# A nanobody at the strand edge of a RelE/ParE family toxin

The target was a type II toxin-antitoxin system toxin of the RelE/ParE family, from Coriobacteriaceae, and the sequence used may be one domain of the protein.

Target sequence: MARAPGAATHGAVSMWRWEIIEDAARDLGDIWDYVYSYSGDEGYADTPLDSLEKLFDTICRNPYAHAVYQFPRGYTPLHEYRSANYGRYKAFYRTDKEREVVLIYRVRHIVSDFTRAAL

Its site combined a strand, running from Trp18 to Ile21, with neighbouring helices. These offered nonpolar residues such as Ala25, Leu28, Trp32 and Leu49 alongside the acidic Glu22, Asp46, Asp50 and Glu53. The binder was a nanobody of 120 residues, numbered sequentially along the chain rather than by an antibody scheme.

Starting nanobody: EVQLVESGGGLVQPGGSLRLSCAASGFEVISHDMAWFRQAPGKEREFVAESTKRRIPVYGASVVGRFTMSRDDSKNTVYLQMNSLRAEDTAVYYCAADNRLPGSPDPEYWGQGTLVTVSS

Backbone model:
């Protein structure tokens, strides 16, 4: 009993992946440096980065679950961004549906002025 | 002896694609931050892409969405897939590697570069 070659496999899961922009990489580095400056411990400094990577993975499981971020009146961002929080940090991201990629543009402390993030 | 050897550069029309390769010897790519930089005539060297030791994919804003970096640890090689090429992408492209602590200002090892020309 032969099956037709190339029959579509139902249940194939399309997994989005994430990429970060150079500015977001600097933000992550700044977070690492800050935690290291008061802890003196590389492992402790790695912890928030590990957690943020898990947040990015979570975003990839449902990229549209998080709301479009509404900037203050009078500020026009470069792009429309969605945002997601982890602890005291907020990640700003966009989606590339054609490539199924979440693009992380910035990671900022939640009390910072996001209009100064060059978004 | 550490060596990084780029290949795959050439002449391509705008909107075209190229795939660059960087074969490493003298160290294991699996244990290093691997990156691509480029330098256009008369300009400063510019960051293009990085795959960190943690496999975090990082891109410059001017190339994100168009370029994709990847690794093949079994071949000790990294790649840069360049799509939707534009005239401003014309440059010598360099592969680079670093195994030092985060925050090091310059990569430790560099290739000799491969020329990419985007012209109609």

Every structure and every effect on binding described here was computed, not measured. In each round a script made one or two changes to the parent sequence, meaning the best design up to that point.

## The CDR2 strand

In the starting model, the nanobody's CDR2 ran alongside the target's strand. Round 1 combined Y59D in CDR2 with L101V in CDR3. The binder's Tyr59 had rested against the target's Glu19 and formed backbone hydrogen bonds with Ile20 and Glu22, while Leu101 had no lasting contact. With these changes, binding was expected to fall far below that of the parent sequence, which was kept. No reliable pose emerged. Putting a carboxylate beside Glu19 in place of an aromatic ring was the likelier cause, although the two changes were not separated.

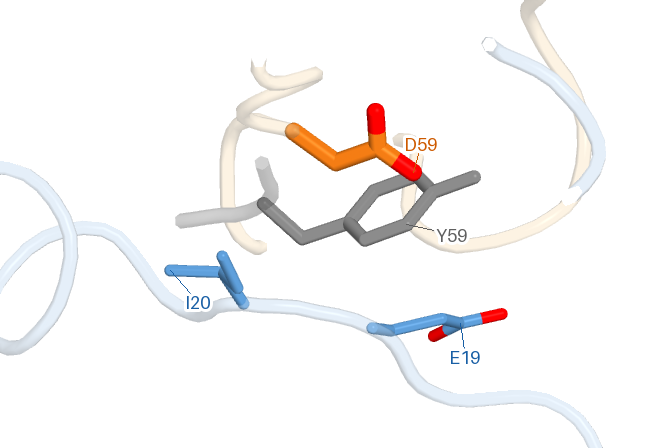
Y59D near the target's Glu19 and Ile20, with the old side chain in gray, the new one in orange and target residues in blue. Only one of the repeated predictions is pictured each time, with dashes for its possible hydrogen bonds; a bond that most other predictions lack is treated as absent in the text.

Round 2 made P57D. The binder's Pro57 had touched the target's Glu19 and shared a backbone hydrogen bond with Ile20. The change appeared roughly neutral for predicted binding and was not adopted. Asp57 kept the hydrogen bond but lost the contact with Glu19, suggesting that the main chain mattered more here than the proline ring.

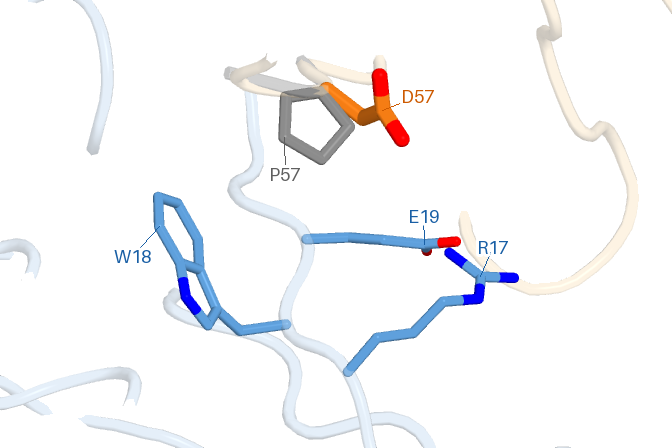
P57D beside the target's Arg17, Trp18 and Glu19.

Round 3 made Y59S alone, replacing the ring that lay against the target's Glu19. The modelled interface was plausibly less stable than that of the parent sequence, and Tyr59 stayed. The variant could not be placed with confidence. Serine adds no charge and can make the same backbone bonds, so the tyrosine side chain itself probably contributed, perhaps by covering the paired strands and favouring an extended backbone.

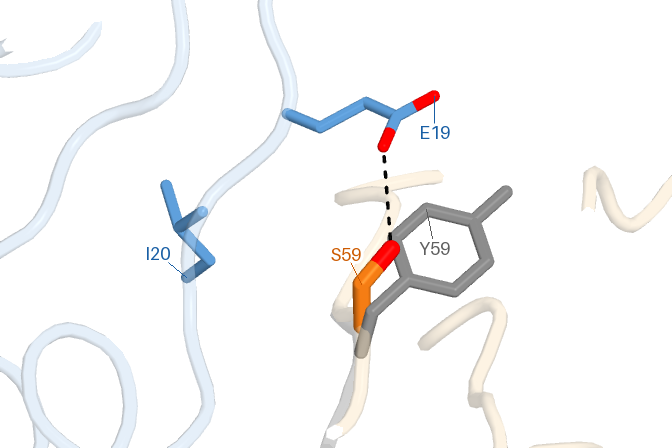
Y59S beside the target's Glu19 and Ile20.

Round 4 paired I56E with Y59F. The binder's Ile56 had nestled among the target's Trp18, Ile20 and Glu53, and Tyr59 lay against Glu19. Predicted affinity decreased sharply, and the variant was set aside without a dependable model of the complex. Phenylalanine removed only a hydroxyl, whereas glutamate brought negative charge into a largely nonpolar niche next to Glu53. The latter looked more disruptive, but the round could not clear Phe59.

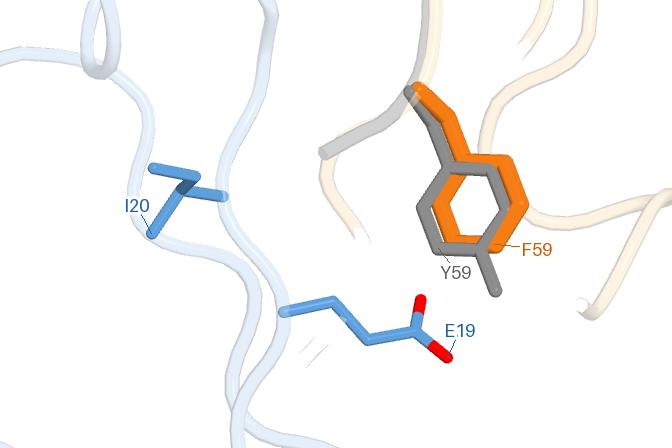
Y59F near the target's Glu19 and Ile20, with the variant laid onto the earlier design's pose.

Round 5 combined I56A and Y59K, again replacing the binder residues that met Trp18, Ile20, Glu53 and Glu19. Binding was expected to be much weaker than for the parent sequence, and neither change was kept. The binding orientation was left uncertain. Alanine would have left the niche underfilled, and any attraction between lysine and the target's Glu19 apparently could not offset the loss of both original side chains.

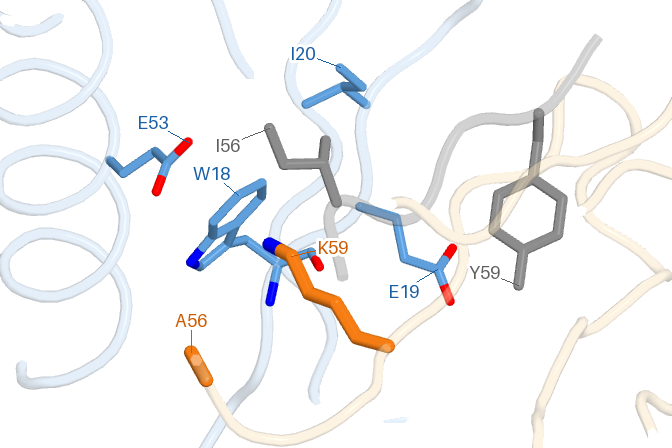
Y59K and I56A, laid onto the earlier design's pose, with the target's Trp18, Glu19, Ile20 and Glu53.

## Where CDR2 met the helices

Round 6 made R54Y and Y59E. The binder's Arg54 had formed salt bridges with the target's Asp50 and Glu53, and Tyr59 adjoined Glu19. The pair seemed to hurt predicted binding badly and was discarded. No convincing pose was found. Removing a positive charge while adding a negative one was probably a poor match for this acidic surface.

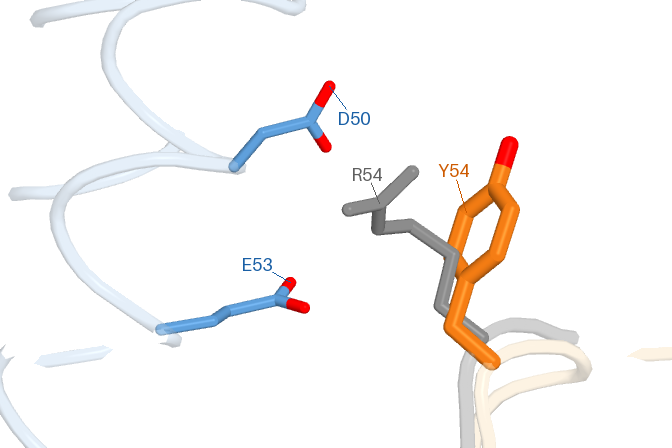
R54Y near the target's Asp50 and Glu53, with the variant laid onto the earlier design's pose.

Round 7 joined P57I to V58Y. The binder's Pro57 had touched the target's Glu19 and bonded to the Ile20 backbone, while Val58 sat against Ile20 and Ala25. The modelled interface was far less stable, so the parent sequence stood. The new contacts could not be resolved. Since position 57 had already tolerated aspartate, suspicion fell on the tyrosine, which may have been too large for the space between strand and helix.

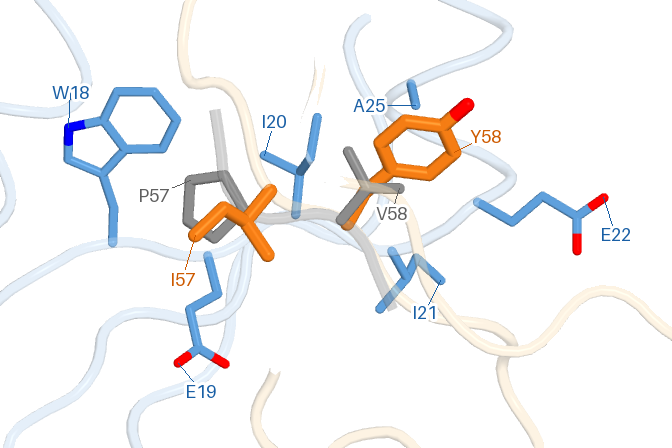
V58Y and P57I with the target's Trp18 through Glu22 and Ala25.

Round 8 introduced R54P and I56L, replacing the binder's salt-bridge partner for Asp50 and Glu53 and its contact with Trp18, Ile20 and Glu53. Computed affinity dropped steeply, and the pair was rejected. The model gave no trustworthy arrangement. Proline both removed the charge and restricted the backbone, which could have been enough to mask any effect of the milder leucine substitution.

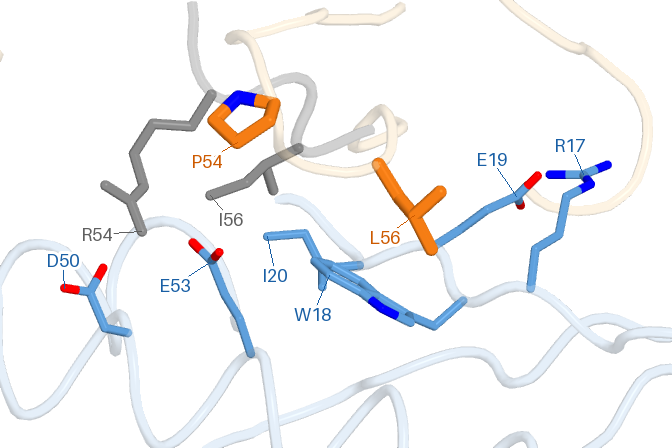
I56L and R54P, laid onto the earlier design's pose, with the target's Arg17 through Ile20, Asp50 and Glu53.

Round 9 tried R54S and I56F at those same positions, facing the target's acidic helix and the niche by Trp18 and Ile20. Binding was expected to decrease greatly, and the parent sequence again remained. The nanobody found no well-defined position. Serine could not replace the salt bridges, and a rigid phenyl ring may have crowded the niche, though their shares of the loss were unknown.

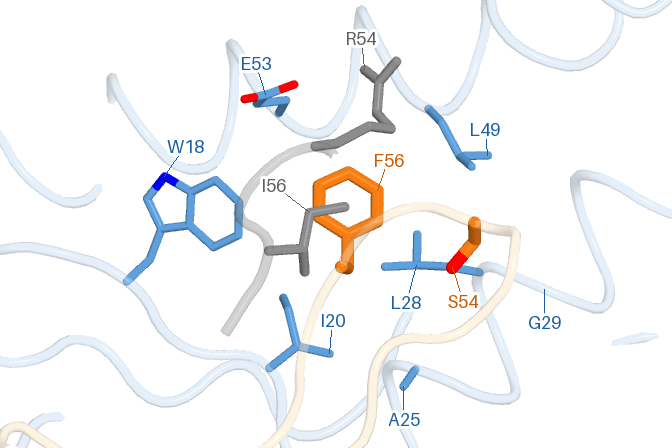
I56F and R54S with the target's Trp18, Ile20, Ala25, Leu28, Gly29, Leu49 and Glu53.

Round 10 made I56M alone, at the binder residue lying among the target's Trp18, Ile20 and Glu53. The change seemed to help predicted binding, and the variant became the parent sequence. Met56 retained those contacts and also reached Leu28. Nearby, the binder's Arg54 gained a salt bridge with Asp46 and a contact with Leu49. The longer, unbranched and flexible methionine probably filled the niche more deeply and let the loop settle against the helix.

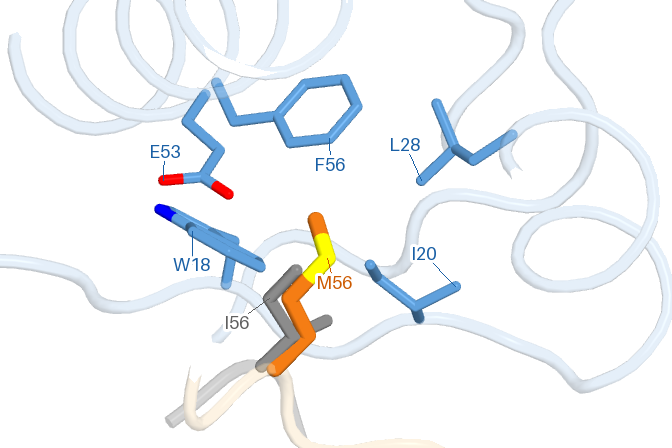
I56M among the target's Trp18, Ile20, Leu28, Glu53 and Phe56.

Round 11 made R54K. The binder's Arg54 now bridged the target's Asp46, Asp50 and Glu53 and leaned on Leu49. The modelled interface became much less stable, and arginine was retained. The lysine variant had no credible pose despite its unchanged charge. Arginine's broad guanidinium group can hydrogen-bond to several carboxylates at once, which lysine's shorter side chain and compact amino group probably could not reproduce.

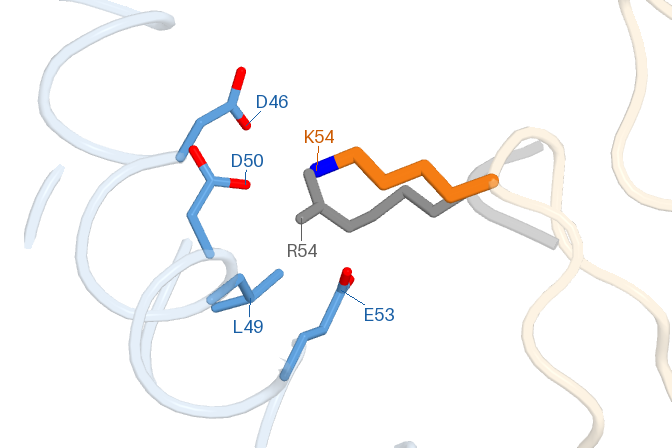
R54K, laid onto the earlier design's pose, with the target's Asp46, Leu49, Asp50 and Glu53.

## The flanking loops and the central strand

Round 12 combined S31D in CDR1 with L101F in CDR3. The binder's Ser31 had no persistent contact, and Leu101 by then just grazed the target's Glu42. Predicted affinity increased, and both changes entered the parent sequence. Asp31 stayed clear of the target, while Phe101 lightly brushed Trp32. An aromatic ring would suit that tryptophan, but so faint a contact did not fully explain the gain, and neither change was tested alone.

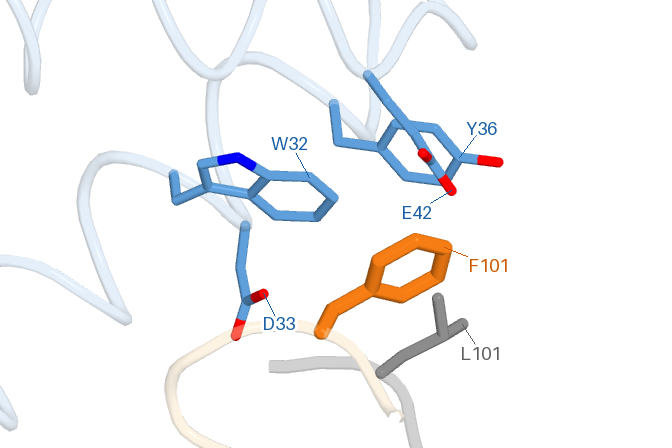
L101F near the target's Trp32, Asp33, Tyr36 and Glu42.

Round 13 made V58L and Y59K. The binder's Val58 had fitted against the target's Ile20 and Ala25, and Tyr59 still touched Glu19 and bonded to the backbone of Ile20 and Glu22. Binding was expected to fall well below that of the parent sequence, and the pair was dropped. No pose could be assigned with assurance. Losing the tyrosine might have sufficed, though leucine also gave up valine's compact, strand-favouring shape.

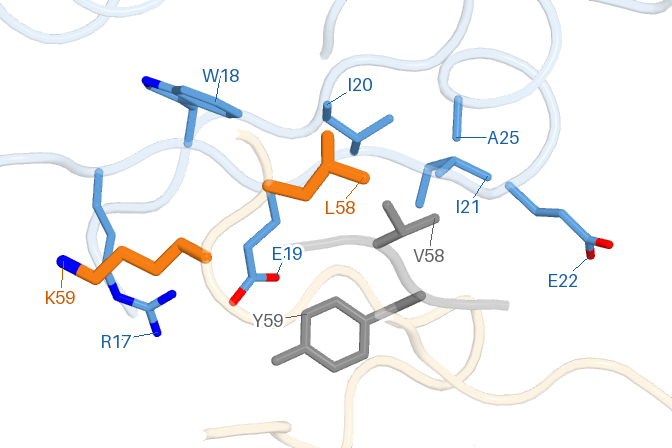
V58L and Y59K, laid onto the earlier design's pose, with the target's Arg17 through Glu22 and Ala25.

Round 14 made S104T in CDR3, where the binder's serine had no regular contact with the target. Predicted binding seemed essentially unaffected, and Ser104 was kept. Threonine was equally uninvolved, so its extra methyl group presumably had nothing to engage.

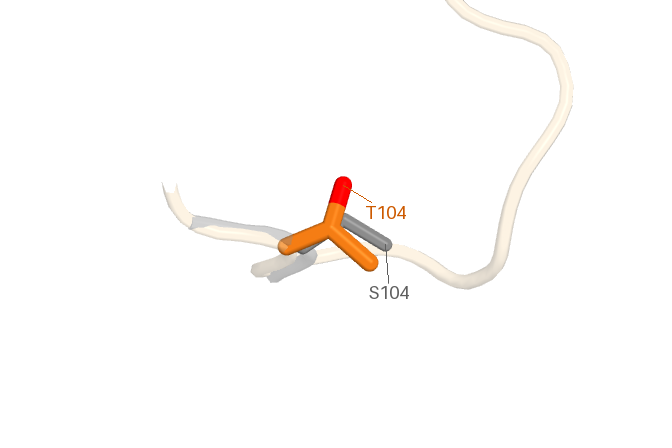
S104T, with no target residue close enough to be drawn.

Round 15 paired V58G with P102F. The binder's Val58 lay against the target's Ile20 and Ala25, and Pro102 in CDR3 rested on Trp32. The computed interface was markedly less stable, and neither change was carried forward. The complex could not be modelled reliably. Glycine would have emptied the space at position 58 and loosened the strand, while replacing proline might have reshaped CDR3. Either could have caused the loss.

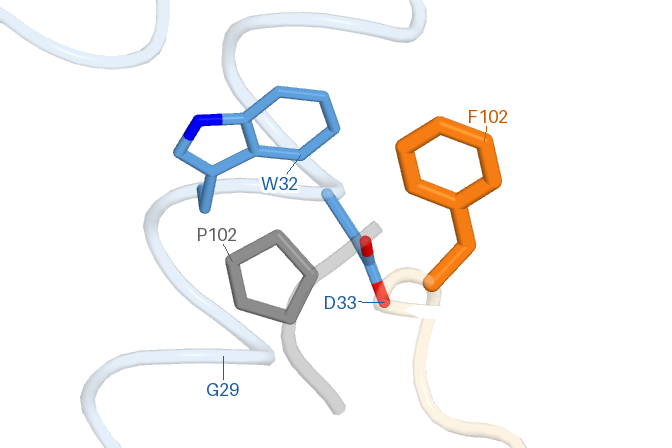
P102F, laid onto the earlier design's pose, near the target's Gly29, Trp32 and Asp33.

Round 16 combined D33N in CDR1 with P57L. The binder's Asp33 made no sustained contact, while Pro57 now touched the target's Trp18 and Glu19 besides bonding to the Ile20 backbone. Predicted affinity rose, and both changes were adopted. Asn33 remained out of contact and Leu57 kept only the backbone bond, so the contacts at these positions did not explain the gain. Removing a negative charge near an acidic target, or freeing the strand from proline's constraint, may have helped.

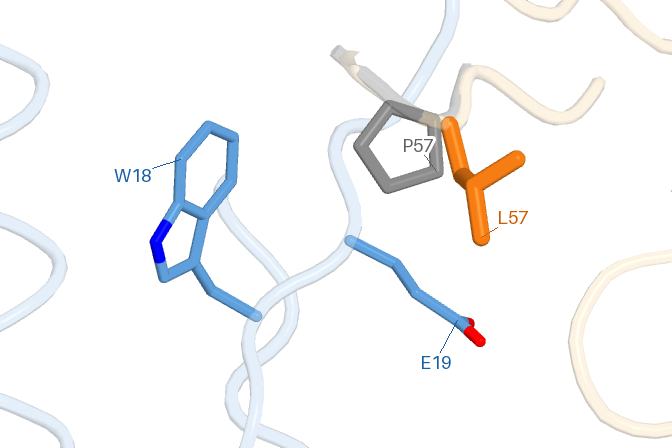
P57L beside the target's Trp18 and Glu19.

## What the target asked of a binder

The round 16 variant was the best overall. It carried S31D, D33N, I56M, P57L and L101F, and was predicted to bind far better than the starting nanobody, through a confidently modelled interface.

Final nanobody: EVQLVESGGGLVQPGGSLRLSCAASGFEVIDHNMAWFRQAPGKEREFVAESTKRRMLVYGASVVGRFTMSRDDSKNTVYLQMNSLRAEDTAVYYCAADNRFPGSPDPEYWGQGTLVTVSS

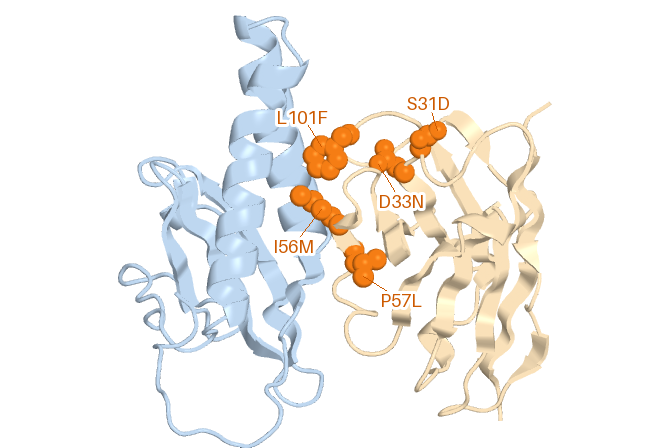
The whole final complex, with the target in pale blue, the binder in pale orange and the side chains that differ from the start as orange spheres.

The predictions favoured a CDR2 that paired its backbone with the target's Ile20 and Glu22 through positions 57 and 59. On the binder, they favoured arginine at 54 for the cluster of Asp46, Asp50 and Glu53, a flexible nonpolar methionine at 56 reaching toward Leu28, and tyrosine at 59 against Glu19. Compact valine at 58 suited Ile20 and Ala25, although its replacements were only tested in pairs. Position 57 was more permissive, accepting aspartate or leucine with its backbone bond intact.

Around this core, the final model placed the binder's Phe101 against the target's Trp32 and Leu49, and Pro102 against Gly29. The framework residues Phe47, at Glu22, and Val64, at Ile21 and Leu103, added contacts that were never varied. The predictions argued most directly against replacing Arg54, even with lysine, and against trading Tyr59 for a small polar residue. Less certainly, they disfavoured acidic side chains at 56 or 59 and changes of size at 58.